The target is the bacterial DNA repair protein RadC, or possibly one domain of it, and the binder is a nanobody. The site comprises a strand on the target, the helices beside it and a few loop residues. All structures here are computed, and every gain, loss or tie is likewise an estimate rather than a measurement.

Target sequence: MARQLALFEKAGSYAQTKEKVYRVQVVRLQMVREASLATYVRTIGTPADVADLVRPLLEGADREHFLVLCLDTKNRVSAIHTVSVGTLNSSPVHPREVFKAAILANAASVILAHNHPSGDPEPSRDDREVTARLVECGKILGIGLLDHVVLGEGRFYSLKEAGLL

Starting nanobody: QVQLVESGGGLVQAGGSLRLSCAASGFSISGSAMYWYRQAPGKEREWVAAITSTGDSTRYADSVKGRFTISRDNAKNTVYLQMNSLKPEDTAVYYCNVFAPAGPGLYDYYWGQGTQVTVSA

Predicted starting complex, target first:
């Protein structure tokens, strides 16, 4: 890369042109496999398929774990990403964190899943509000949100089947 | 109301075979994956086998692969577990299991009462 120096012959011989070099990060994007989950759930056809798939990840957890399931065009789960882990006073799930995973996974659609350590799977007001926001983001991105499944103890709730999605 | 009723358990000698049935009522199994679990005395309940709603995929615990076969008959609303080459280690109460609708958007995990399988040496 040629370095350009400019000098004023008159006023410029008493003023030096300062060379400016700005560094811009050249990056690549990659997903790193953290683990794999052995499962018999090949495709998602029902909310119960979601619950069965994620139960090993969420069962017995002492805190809320918010997952995004990235689906291909055949409704196969290609990736599962933990978006957040926390208590009720944790930062809300932000759309950028959900869809960052979906975009990197080349998802056709997504499903959300999280647990309630209380055992009651009914969605909170915050759960419903974040779901509505993520639906809107999914429409813009062309990565549709198919359902939000909330796991309790021995039970689950599908926001899609309840008409809340 | 949802009910699962297992049958077909009993006493069998090692190397023998049994066929368990799980008859469901109060919902149609045609839309649900179905499962078999077992629980030996003093142990935690463990997964044994699963079959998808359509029956196009089955999975087995490593301890039973090649010996047990899960199948379904949606017309009879029944799931089966064919158990061959039984070992004393297979002695347990066997349960079938499903998530079934319990209200708008709500699904409950249902278990049968279980059927005892005892394999003698």
């Amino acid at each position: 890369m040629a370095r350009q120096l400019a000098l004023f012959e008159k006023a410029g011989s008493y003023a030096q042109t300062k060379e400016k070099v700005y560094r811009v990060q050249v990056v690549r994007l990659q997903m790193v496999r953290e683990a794999s989950l052995a499962t018999y759930v090949r495709t998602i056809g029902t909310p119960a398929d979601v619950a069965d798939l994620v139960r090993p990840l969420l069962e017995g957890a002492d805190r809320e774990h918010f997952l995004v399931l990235c689906l291909d065009t055949k409704n196969r789960v290609s990736a599962i990403h933990t978006v957040s882990v926390g208590t009720l006073n944790s930062s809300p799930v932000h759309p950028r964190e959900v869809f960052k995973a979906a975009i990197l996974a080349n998802a056709a659609s997504v499903i959300l899943a999280h647990n309630h350590p209380s055992g009651d799977p009914e969605p909170s007001r915050d759960d419903r509000e974040v779901t509505a926001r993520l639906v809107e983001c999914g429409k813009i991105l062309g990565i549709g949100l198919l359902d939000h499944v909330v796991l309790g103890e021995g039970r689950f709730y599908s926001l899609k089947e309840a008409g809340l999605l | 109301q949802v009910q699962l009723v297992e049958s077909g358990g009993g006493l069998v000698q090692a190397g023998g075979s049994l066929r368990l049935s799980c008859a469901a009522s109060g919902f149609s199994i045609s839309g649900s994956a179905m499962y078999w679990y077992r629980q030996a005395p003093g142990k935690e309940r463990e997964w044994v086998a699963a079959i998808t709603s359509t029956g196009d995929s089955t999975r087995y615990a490593d301890s039973v692969k090649g010996r047990f076969t899960i199948s379904r008959d949606n017309a009879k609303n029944t799931v089966y577990l064919q158990m061959n080459s039984l070992k004393p280690e297979d002695t347990a109460v066997y349960y079938c299991n499903v998530f079934a609708p319990a209200g708008p958007g709500l699904y409950d995990y249902y278990w049968g009462q279980g059927t005892q399988v005892t394999v003698s040496a």

Numbering is sequential along each chain and follows no antibody scheme. In the starting model, the binder's CDR3 runs along the target's strand, with G105, Y107 and Y109 making backbone hydrogen bonds to target S158, F156 and G154, respectively. Binder F99 packs against target D52, R155 and F156, and binder D108 forms a salt bridge with R155. From the other loops, binder Y35, A50 and R59 gather around target Y40. Each variant is built on the best design so far, called the reference, and compared with it.

According to the structural model, Y35A, S57N, R59K and G105Y together greatly decrease binding. The variant has no reliable pose, so its contacts cannot be read. It removes the Y35 side chain, which hydrogen-bonds to target Y40 and D52, and puts a bulky ring where G105 meets the target's strand. Either could hurt, but the mutations cannot be separated.

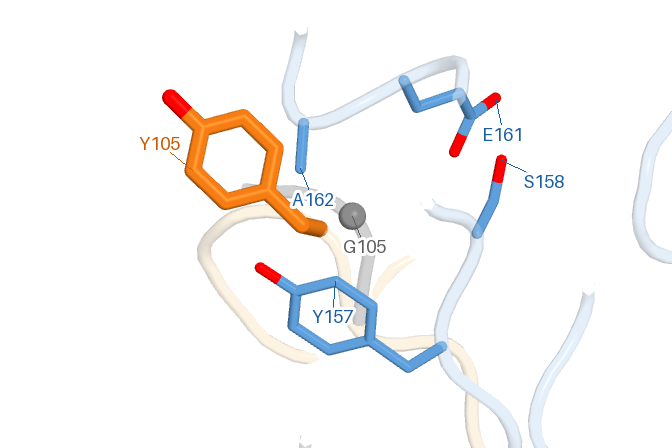
G105Y near target Y157, S158, E161 and A162, with the old side chain in gray, the new one in orange and target residues in blue. Throughout, dashed lines are the polar contacts of just the one model drawn; the description keeps to bonds found in a majority of the models.

The model estimates that R59V diminishes binding. In CDR2, the arginine hydrogen-bonds to the backbone of target T39 and packs against T39 and Y40. Valine keeps only the Y40 contact, which suggests that the position benefits from a long side chain able to donate hydrogen bonds.

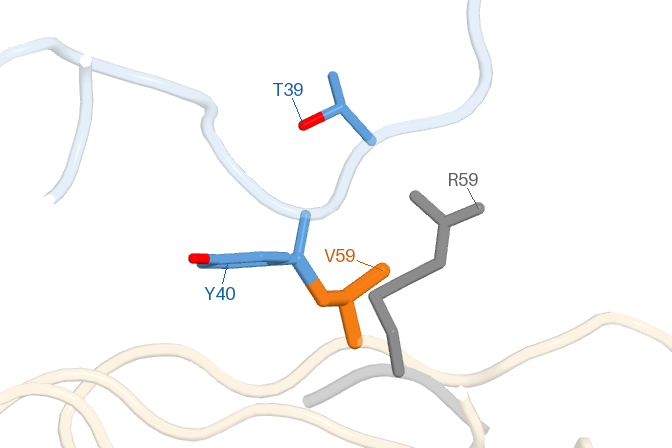
R59V beside target T39 and Y40.

The Y107R variant is predicted to perform far worse than the reference. The tyrosine rests on target F156 and hydrogen-bonds to E161, whereas with arginine the model cannot place the nanobody confidently. A positive charge might seem suited to E161, but in this background it may not make up for the lost ring.

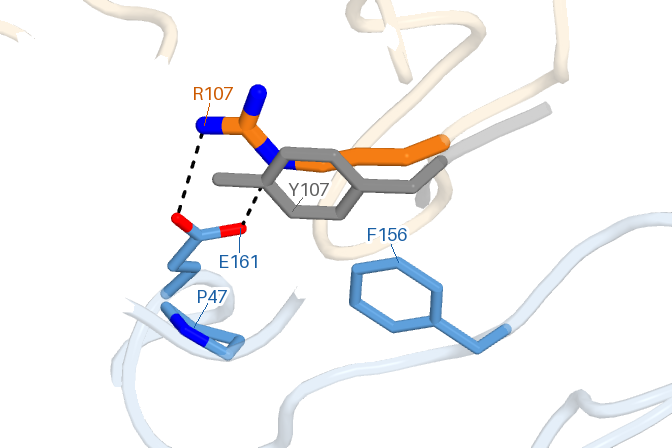
Y107R with target P47, F156 and E161.

For Y109M, the computed consequence is a gain in binding. Methionine gives up the tyrosine's hydrogen bond and packing with target R55, but keeps the packing and backbone bond at G154. Binder F99 now reaches G154 and Y107 packs against E161, while Y35 loses its hold on target Y40. A slimmer, flexible side chain may let CDR3 settle better along the strand. This variant becomes the reference.

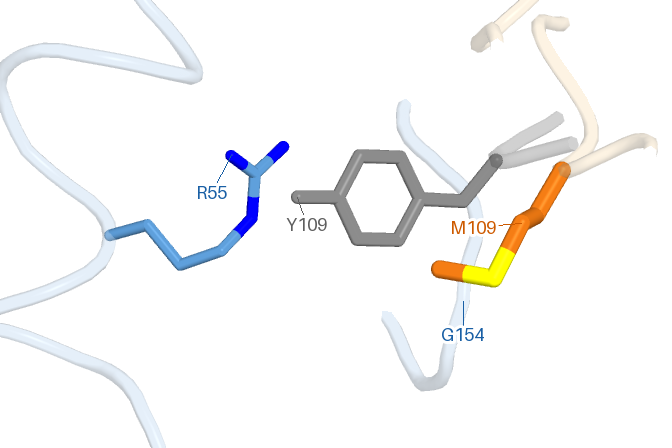
Y109M next to target R55 and G154.

After A33S, F99W, Y107R and D108V, the modelled interface is plausibly more stable. The pose shifts. W99 keeps the phenylalanine's contacts with target G154, R155 and F156, leaves R55, reaches A48 and A51, and hydrogen-bonds to D52. Tryptophan offers both a broader ring and an NH donor, which seems to suit this cleft between helix and strand. R107 stays on target F156 and forms a salt bridge with E161. V108 still packs against R155 without the aspartate's salt bridge, and S33 makes no lasting contact.

Elsewhere, binder R59 pairs with target D49 and framework W47 packs against Y40, while binder A50 and T52 leave Y40 and Y35 loses its packing on D52. No single mutation can take the credit. Y107R, so costly alone in the starting design, evidently depends on its surroundings. All four mutations carry forward in the new reference.

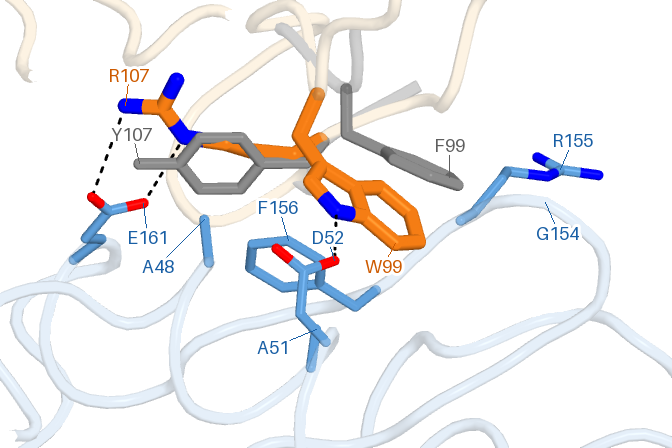
F99W and Y107R among target A48, A51, D52, G154, R155, F156 and E161.

The structural model has M109E decreasing binding sharply. In the reference, methionine lies against target R55 and G154, but the glutamate variant yields no trustworthy pose. Despite the nearby arginine, the spot may favor nonpolar packing over a charge that is costly to shield from water.

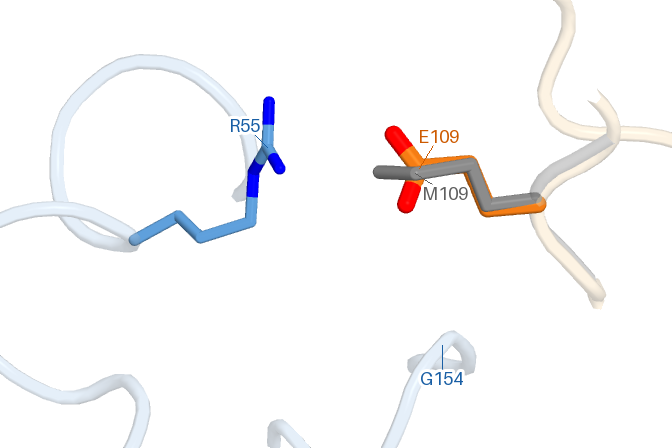
M109E laid onto the reference pose, beside target R55 and G154.

Y35T is estimated to leave binding about the same. By this stage the CDR1 tyrosine only grazes target Y40, A48, D49 and D52, and threonine makes no persistent contact, so there is apparently little to lose. The reference keeps Y35.

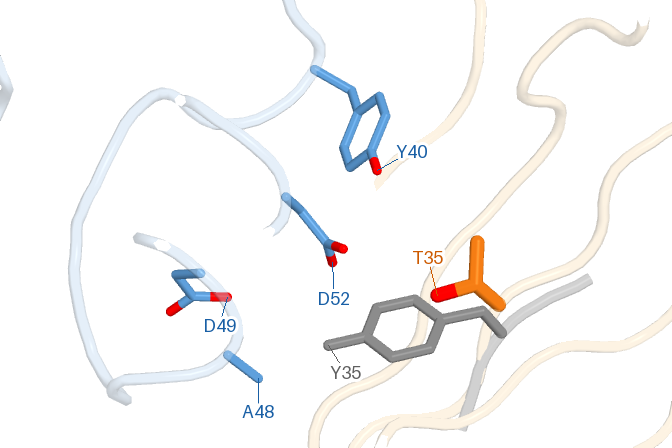
Y35T with target Y40, A48, D49 and D52.

Against the target, the M109T variant is expected to perform worse than the reference. Threonine retains the backbone bond and packing at target G154 but does not reach R55, which binder W99 now touches. The salt bridge from binder R59 to target D49 also disappears. A short, branched, polar side chain probably fills the space less well than methionine.

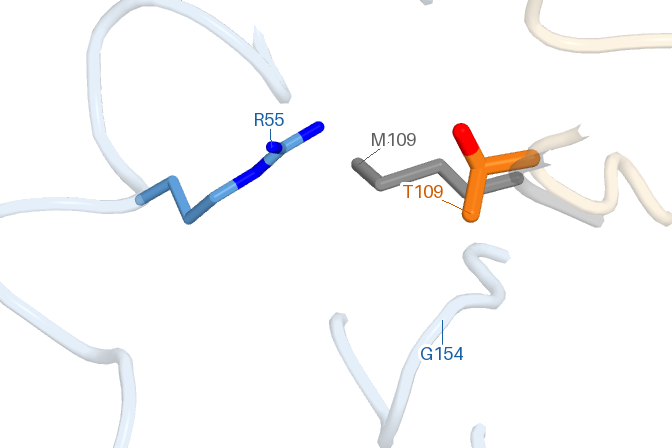
M109T near target R55 and G154.

Combining Y35N, P104D, G105I and L106I brings a large predicted loss. No dependable pose emerges. In the reference, Y35, P104 and L106 only brush the target, while G105 makes the backbone bond to target S158. Replacing a proline and a glycine could reshape the CDR3 tip, though the cause is not isolated.

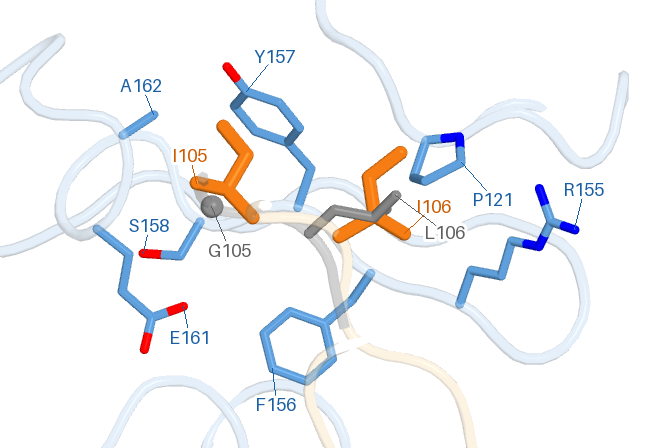
G105I and L106I with target P121, R155, F156, Y157, S158, E161 and A162.

With M109Q, the computed interface looks far less stable. Glutamine keeps the backbone bond to target G154 but loses the packing on both G154 and R55, and binder W99 trades target A51 for R55. Because glutamine is close to methionine in length and carries no charge, polarity is the likelier problem, consistent with the glutamate and threonine results.

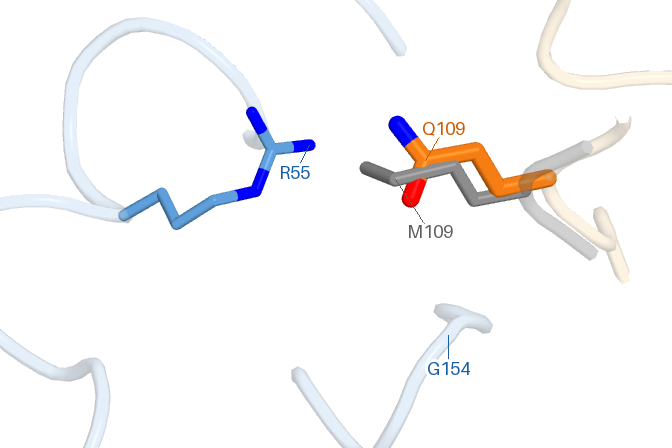
M109Q beside target R55 and G154.

According to the model, R59G, P104Q, G105Y and L106E together reduce binding greatly. The nanobody's placement is too uncertain to give contacts. Glycine at 59 cannot form the salt bridge with target D49, and the CDR3 tip is rewritten at the same time, so either region could be responsible.

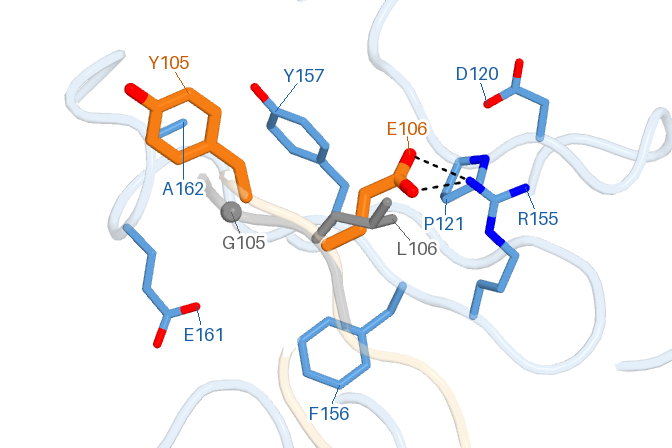
G105Y and L106E with target D120, P121, R155, F156, Y157, E161 and A162.

The model estimates that G105F, L106Y, R107E and M109Y diminish binding severely. Again there is no reliable pose. The set adds bulk at the tip, undoes the earlier favorable change at 109, and puts an acid where R107 pairs with target E161. Their separate shares are unknown.

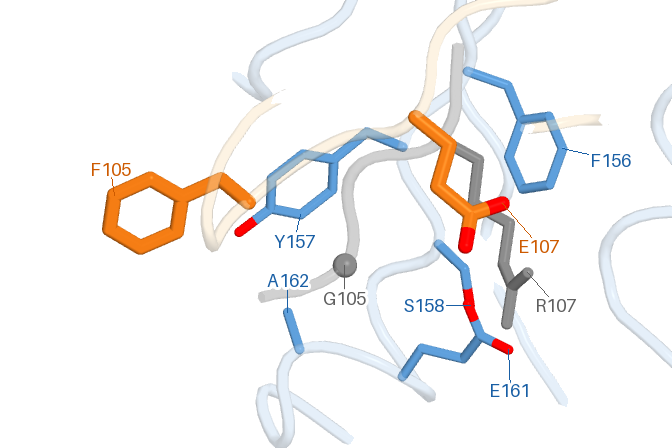
G105F and R107E laid onto the reference pose, with target F156, Y157, S158, E161 and A162.

The variant carrying Y35G, G105P, L106M and V108I is predicted to fall far short of the reference. P105 packs against target Y157, E161 and A162, but the backbone bond to S158 is gone. M106 packs against P121 and Y157, I108 stays on R155, and G35 has no stable contact. Binder A50 returns to target Y40, and R59 exchanges its D49 salt bridge for a hydrogen bond to the Y40 backbone. The added packing seemingly fails to repay the lost interactions, though no one mutation can be blamed.

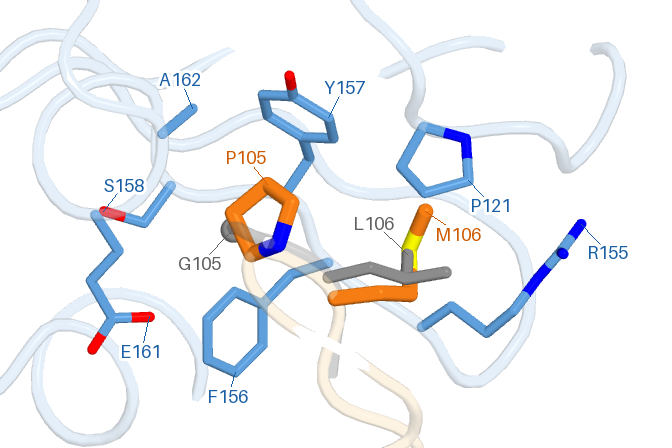
G105P and L106M with target P121, R155, F156, Y157, S158, E161 and A162.

For V108Q, the calculation shows essentially no difference in binding. Glutamine packs against target R155 as valine does and adds a hydrogen bond to the G154 backbone. That bond may merely replace one made with water. The reference keeps V108.

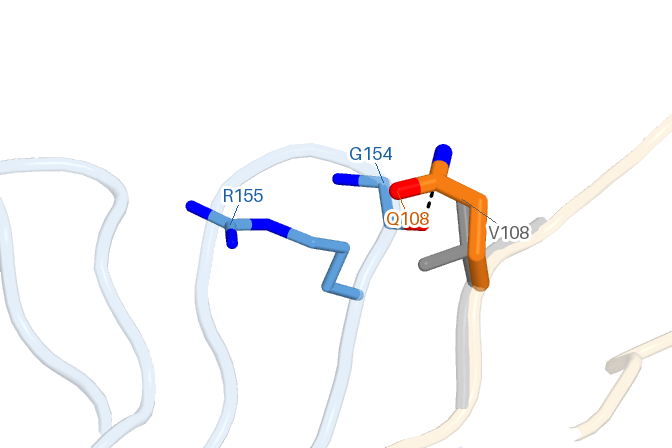
V108Q next to target G154 and R155.

After R107E, the modelled interface is plausibly much less stable. Glutamate preserves the backbone bond and packing at target F156, but the salt bridge with E161 gives way to what is probably repulsion between like charges. Binder R59 also loses its pairing with target D49. New packing of binder Y35 on target Y40, and of L106 on Y157, does not appear to compensate.

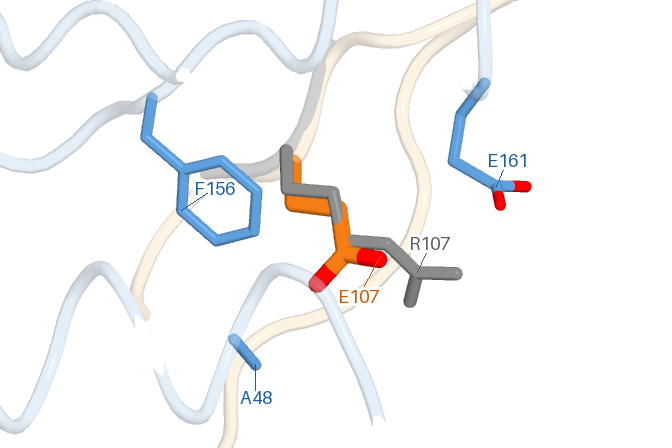
R107E with target A48, F156 and E161.

The best design overall carries A33S, F99W, Y107R, D108V and Y109M. It is predicted to bind far better than the starting nanobody, with moderate confidence in the modelled interface.

Its sequence: QVQLVESGGGLVQAGGSLRLSCAASGFSISGSSMYWYRQAPGKEREWVAAITSTGDSTRYADSVKGRFTISRDNAKNTVYLQMNSLKPEDTAVYYCNVWAPAGPGLRVMYWGQGTQVTVSA

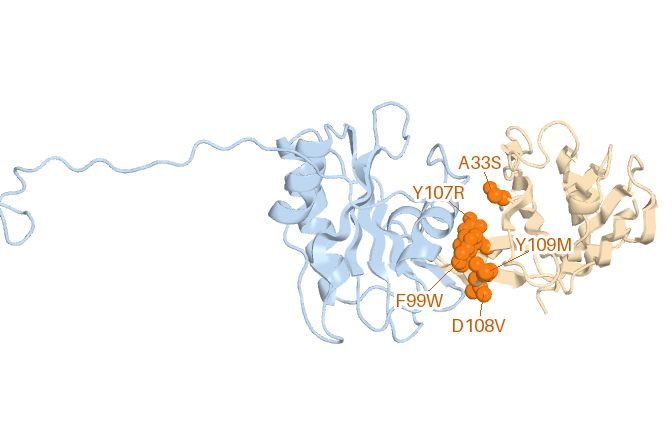
The whole final complex, with the target in pale blue, the binder in pale orange and side chains that differ from the start as orange spheres.

The predictions favor a CDR3 that lies along the target's strand, with backbone bonds from binder 105, 107 and 109 to target S158, F156 and G154. The best design places tryptophan at 99, between helix and strand and bonded to target D52, although that mutation is never tested alone. Position 109 prefers a flexible, nonpolar side chain against target R55 and G154: methionine does better than tyrosine, threonine, glutamine or glutamate. Arginine at 107 suits target E161, but is favored only in the company of the other mutations. Arginine at 59 appears worth keeping for its reach to target D49, with W47 resting on Y40 nearby.

In the final pose, position 35 tolerates threonine and position 108 takes valine or glutamine. The predictions argue against an acid at 107, small polar, amide or acidic side chains at 109, and shortening 59. They also counsel keeping G105, since every variant that replaces it fares far worse, though always alongside other mutations.